Engineer: The target is GTP cyclohydrolase I from a marine metagenome: MIIEKNISIRSHCEHHMAPIIGFAHVAYIPSKKVVGLSKLARVVEAFSKRLQTQERLTMQIAKTIMDVLQPRGVAVTIDAIHHCMTNRGIKKERATTITNYFLGAFKEDLSFQNRYLRYINKD

The starting design is a 66-residue minibinder: QLSAEAIDALFDLAMVLPMEHIRAYIREVARQGFSARRIRQLIRRLREAKARGEDLNEVYRAFMRQ

The two are predicted to dock like this:
């Protein structure tokens, strides 16, 4: 599997325009087609600039990779802090929201999914 | 089948397509087997249309009929 880890993201909550700041992790199991790592990062960044939910962003990245590269599987994780909901001046949420989206081999075979999750959780 | 340049162009196309139709439009362009040059022509048309506030879905459909 090919994994690109810690792609910086900055997005905005569609309801409050407050920042959503964190990281994306993207993996795929190549079939015949591959893509440069800088292009994957560019795709993630471009999609994150649109007004949307974190879950929809995670899903759209995964589905786009599946449709263009037709890999054996895709895994996308977003781990981000949402700076909305408790706006009291400088107050910020410390909790992160984690969303995962798995397609193909990552969805069908927990061993691929577990290996991926181990890799992205390494320090 | 698809060149590295065409794959790269398909990702660029996904970045400019209307969010609600990205999958359908990407799949159709890929199915038609467009060259990277043709895909980049579509990208230019969509970028120009966005700058002018035109309906991107209509621009896409008109381009695909050619």

How does it sit?

Analyst: Every structure and outcome here comes from comparing computed models, with nothing measured. On the binder's first helix, F11 nestles among the target's V35, K39, V43, T64, I65, V68 and L69. Binder I7 meets target K33, L10 meets V68, A14 meets F47, and M15 lies across R42, V43 and A46. Binder D8 and D12 form salt bridges with target K39.

In the following loop, the backbone of L17 hydrogen-bonds to target R50, and M19 rests against target R50, Q52 and Q60. From the second helix, I22 touches target F47, while R23 and R27 pair with target D67.

Engineer: Taking that as the incumbent, what do D12M, L17I and I22M do?

Analyst: Computed binding goes down sharply. The mutant cannot be placed reliably, so only the old contacts offer clues. Methionine cannot keep D12's salt bridge to target K39, and the other substitutions may disturb the fit at target R50 and F47.

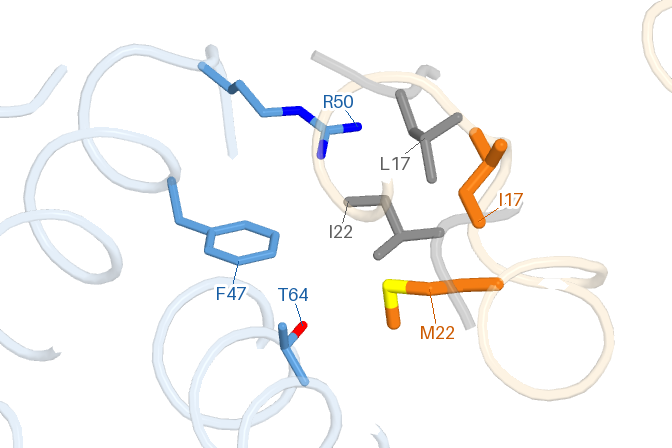
I22M and L17I are shown near target F47, R50 and T64, with old side chains gray, new ones orange and target residues blue. These views use one predicted model apiece and draw its polar contacts as dashes; only those that persist from model to model count as bonds in the text.

Engineer: What about D8L with M15Q?

Analyst: There is a large drop in computed binding, with no dependable docking arrangement. Leucine removes a charge that paired with target K39, and glutamine puts a polar amide where methionine covered target V43 and A46. Either could be responsible.

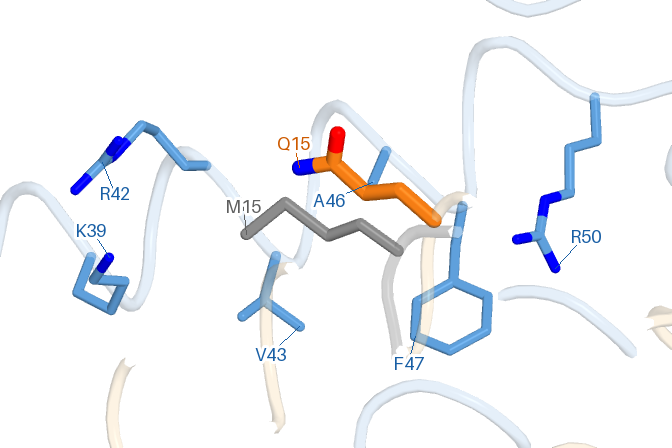
M15Q is shown with target K39, R42, V43, A46, F47 and R50.

Engineer: And D8N, L10I and I22V?

Analyst: Computed binding goes far down, and the binder's position becomes uncertain. These look conservative, but asparagine lacks the charge for target K39, isoleucine changes the shape offered to target V68, and valine has less reach toward target F47. Small mismatches may add up.

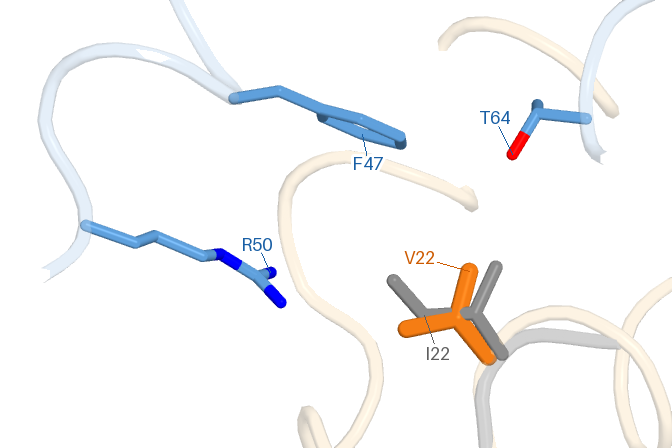
I22V is laid onto the earlier design's pose, beside target F47, R50 and T64.

Engineer: How does D8N fare with R23F?

Analyst: Computed binding goes down. N8 only grazes target V35 and K39. F23 gives up the salt bridge to target D67 and lies against F47, Q60 and K63. The binder shifts: its I7 and I26 gain target V68 and T64 respectively, but its F11 loses T64 and I65, and its A14 loses F47. The new packing apparently fails to repay those losses.

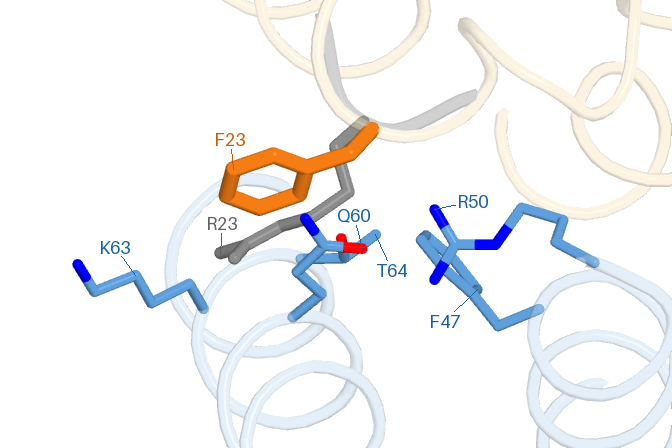
R23F is shown near target F47, Q60 and K63, with the old binder laid onto the new pose.

Engineer: What happens with I7A, F11K and L17M?

Analyst: They send computed binding steeply down, leaving no trustworthy pose. F11K is the natural suspect, since it offers a charge to the largely hydrophobic patch that held the ring. Alanine also has less reach toward target K33, however, and the substitutions cannot be separated.

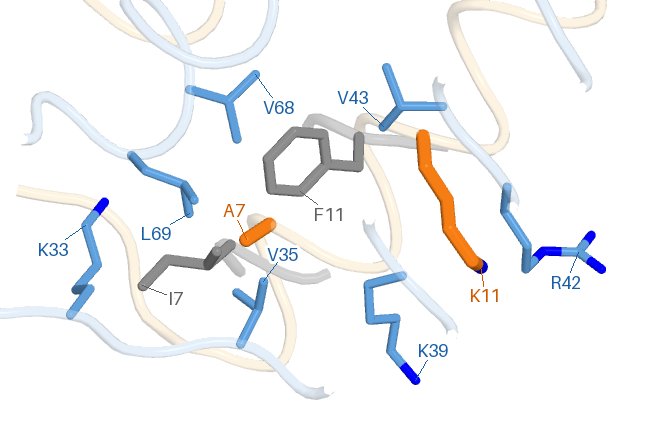
F11K and I7A appear with target K33, V35, K39, V43, V68 and L69.

Engineer: What about R23S and F34L?

Analyst: Computed binding goes up, and this mutant becomes the incumbent. R23 paired with target D67 but sat close to the positive K63. Serine hydrogen-bonds to D67 instead, plausibly keeping a polar link while relieving the repulsion. Binder L2 also gains contact with target K33. Position 34 makes no lasting target contact before or after, though an indirect contribution remains possible.

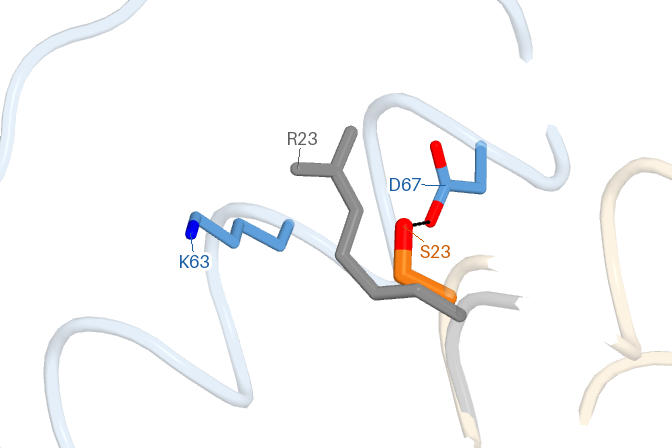
R23S is shown beside target K63 and D67.

Engineer: On that background, what do Q1D, A24P and A30I do?

Analyst: Computed binding goes up again, so all three are carried forward in the new incumbent. None of the old residues held a steady target contact. Now D1 brushes target K32, where a negative charge may help, and the larger I30 just reaches target D67 and V68. P24 stays off the interface. Such light contacts do not clearly explain the gain.

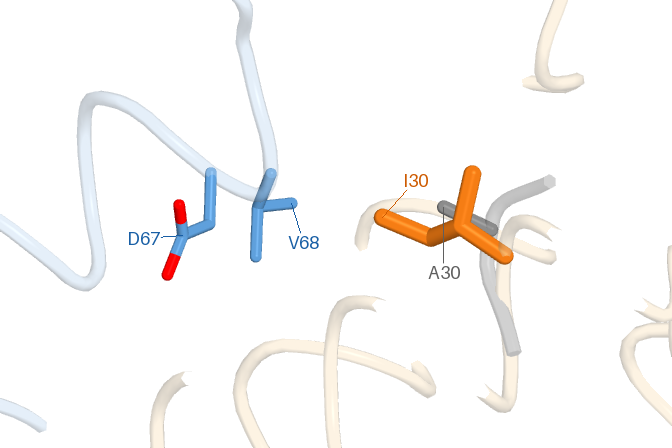
A30I is shown beside target D67 and V68.

Engineer: How about D8R, A14V and I30V?

Analyst: Computed binding falls a long way. R8 replaces the salt bridge to target K39 with a glancing contact between like charges. V14 meets target T64 instead of F47, and V30 skims target D67 and Q70. Binder I26 gains target D67, but F11 loses T64 and I65, and M15 loses V43, suggesting that the first helix sits less snugly.

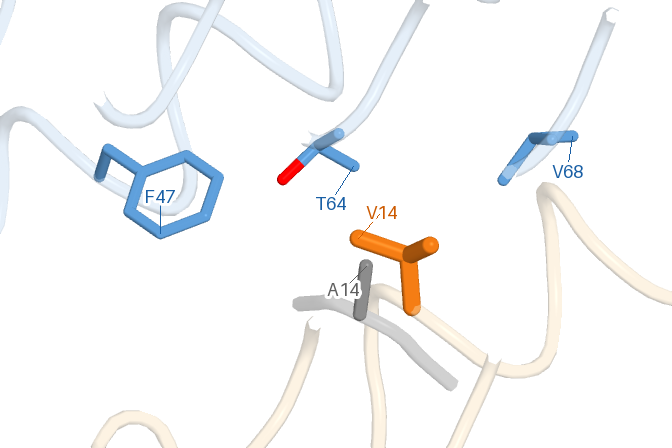
A14V appears with target F47, T64 and V68.

Engineer: And D1L, L2M and A14N?

Analyst: Computed binding goes down heavily, and no reliable complex emerges. D1 and L2 made only faint contacts, whereas A14 lay against target F47. A larger, polar asparagine beside that ring seems the likeliest problem, although it is not isolated.

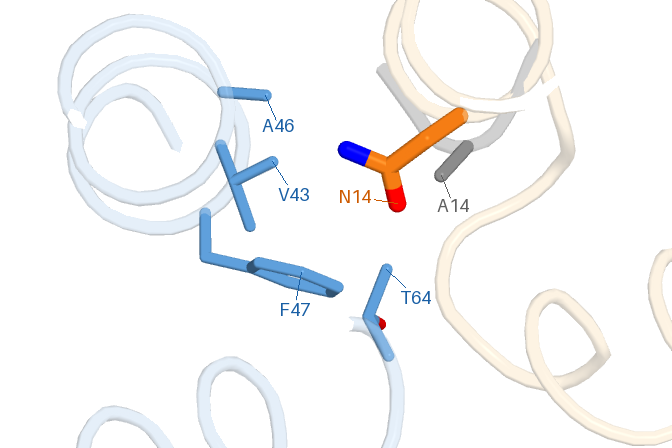
A14N is shown among target V43, A46, F47 and T64.

Engineer: What comes of I7Y, F11D and M19Q?

Analyst: A steep fall in computed binding, with the placement unresolved. Burying aspartate in F11's place would be costly, which may be the main cause. Tyrosine also adds bulk where I7 met target K33 and L69, and glutamine changes the side chain that lay along target R50 and Q52.

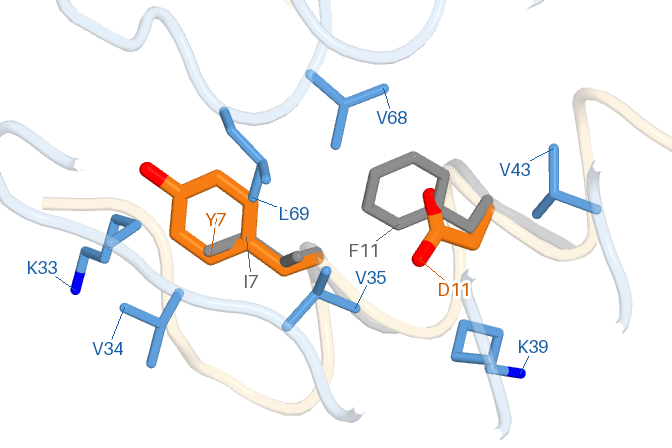
F11D and I7Y are laid onto the earlier design's pose, near target K33, V35, V43, V68 and L69.

Engineer: What about I7E, F11L and L17Q?

Analyst: Computed binding is far down here too, without a credible pose. Leucine is hydrophobic but may not fill the space the phenyl ring occupied. Since glutamate also brings charge near target L69, and the binder's loop changes too, this does not establish that leucine alone would fail.

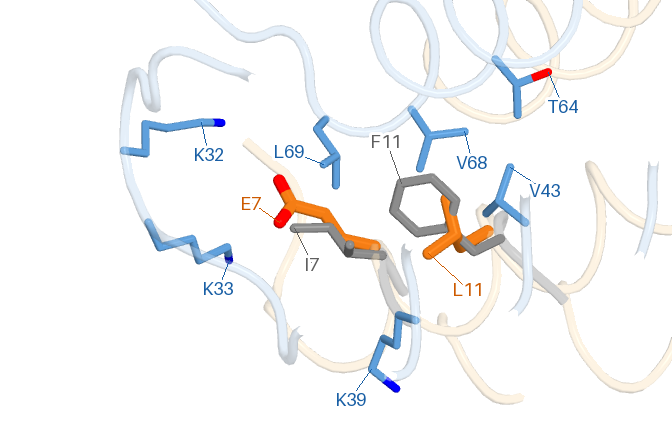
F11L and I7E appear with target K32, K33, V43, V68 and L69.

Engineer: How do I7M, M15S and I22Y fare?

Analyst: They take computed binding sharply down, and the new contacts cannot be trusted. Serine is probably too short to cover target R42, V43 and A46 as M15 did, while tyrosine may crowd target F47. The part played by I7M is unclear.

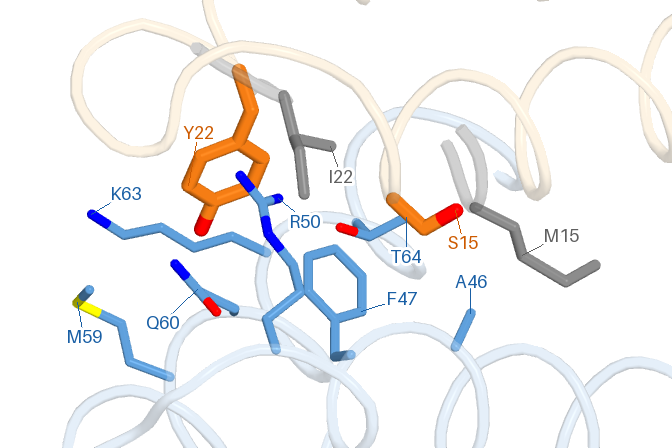
M15S and I22Y are shown near target A46, F47, R50, Q60 and T64.

Engineer: What does D1R with A14V give?

Analyst: Computed binding goes down by a wide margin. R1 lies against target K32, bringing like charges together, and V14 again trades target F47 for T64. Binder D12 gains a salt bridge to target R42, yet F11 loses T64 and I65, and M15 loses V43. Both A14V mutants share these losses, which suggests that the branched valine props the helix away from the target. Both also add an arginine near a lysine, so valine's share is uncertain.

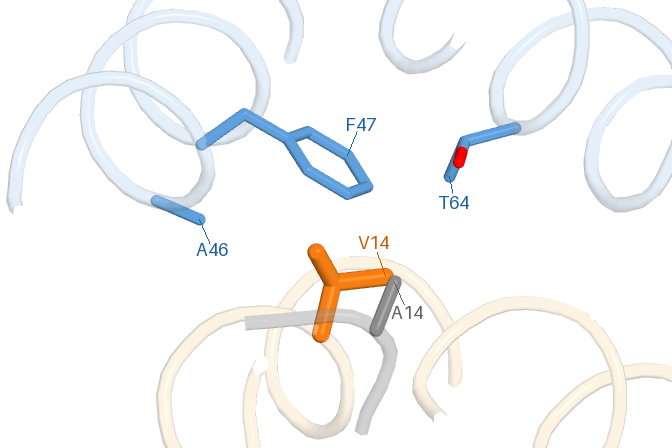
A14V is shown beside target A46, F47 and T64.

Engineer: And I7L with I22L?

Analyst: Computed binding goes down. L7 keeps target K33 and L69 and adds V68, and L22 still meets target F47, but binder F11 loses target I65. Size and hydrophobicity are essentially unchanged, so the branching at one or both positions seems to matter.

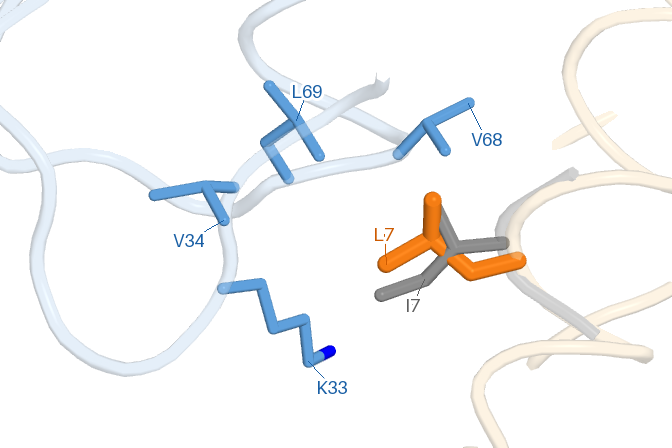
I7L appears with target K33, V34, V68 and L69.

Engineer: What about H21S and E48R?

Analyst: Computed binding holds about level, and the incumbent stays. Neither position, in the loop or the third helix, engages the target steadily before or after. Binder I7 gains target V35, and M19 swaps target R50 for R56, with no evident net effect.

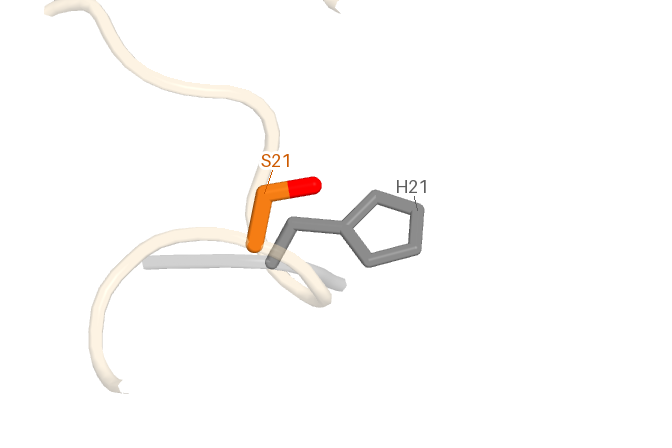
H21S is shown with no target residue close enough to draw.

Engineer: What do I7V and D8L do?

Analyst: They bring computed binding down. V7 keeps target K33 but trades L69 for V68. L8 rests against target K39 with no salt bridge, and binder F11 loses its contact with that lysine. Nonpolar contact may be a poor replacement for the charge pair, though the shorter valine could also contribute.

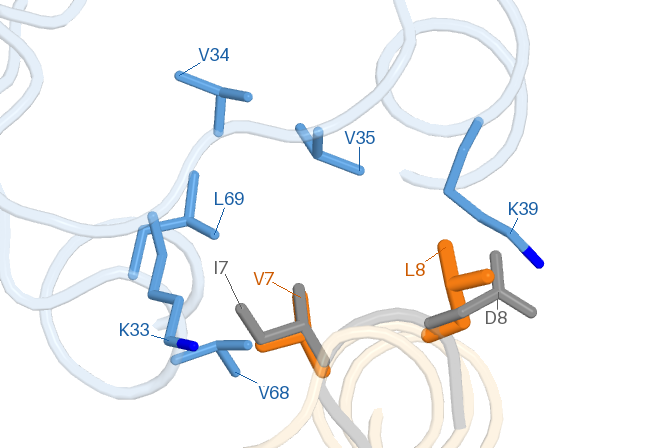
I7V and D8L are shown near target K33, V35, K39, V68 and L69.

Engineer: Which design comes out best overall?

Analyst: The incumbent carrying Q1D, R23S, A24P, A30I and F34L: DLSAEAIDALFDLAMVLPMEHISPYIREVIRQGLSARRIRQLIRRLREAKARGEDLNEVYRAFMRQ

Its computed binding is far above the starting design's, and its interface is predicted with confidence, although binder R40 sits near the like-charged target K39.

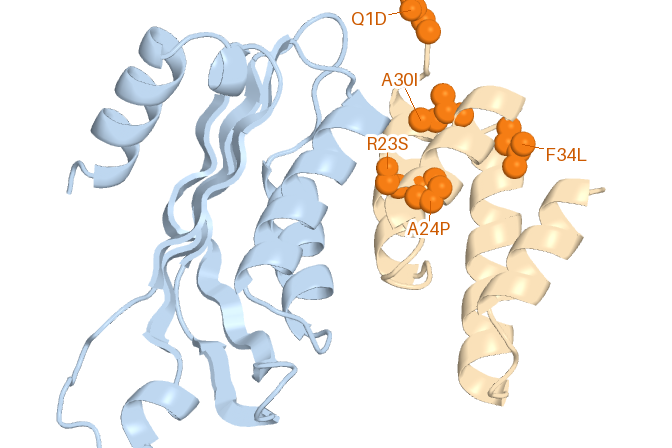
The final complex has the target in pale blue and the binder in pale orange, with side chains that differ from the start as orange spheres.

Engineer: So what does this target want from a binder?

Analyst: The predictions favor a closely fitted hydrophobic face: aromatic F11 in the patch around target V43, I65 and V68, a small alanine at 14 against target F47, and a long, nonpolar M15 across target V43 and A46. Isoleucines at 7 and 22 flank these, along with L10 and M19. Around that face, they favor acidic residues at 8 and 12 for target K39, the loop backbone bonded to target R50, and a small polar residue at 23 joining R27 at target D67.

They disfavor charge at 11, extra bulk at 14, polar replacements at 15, reshaping 7 or 22, and positive side chains beside target K32, K39 or K63. Every mutant combines substitutions, so each preference for a single position remains an inference.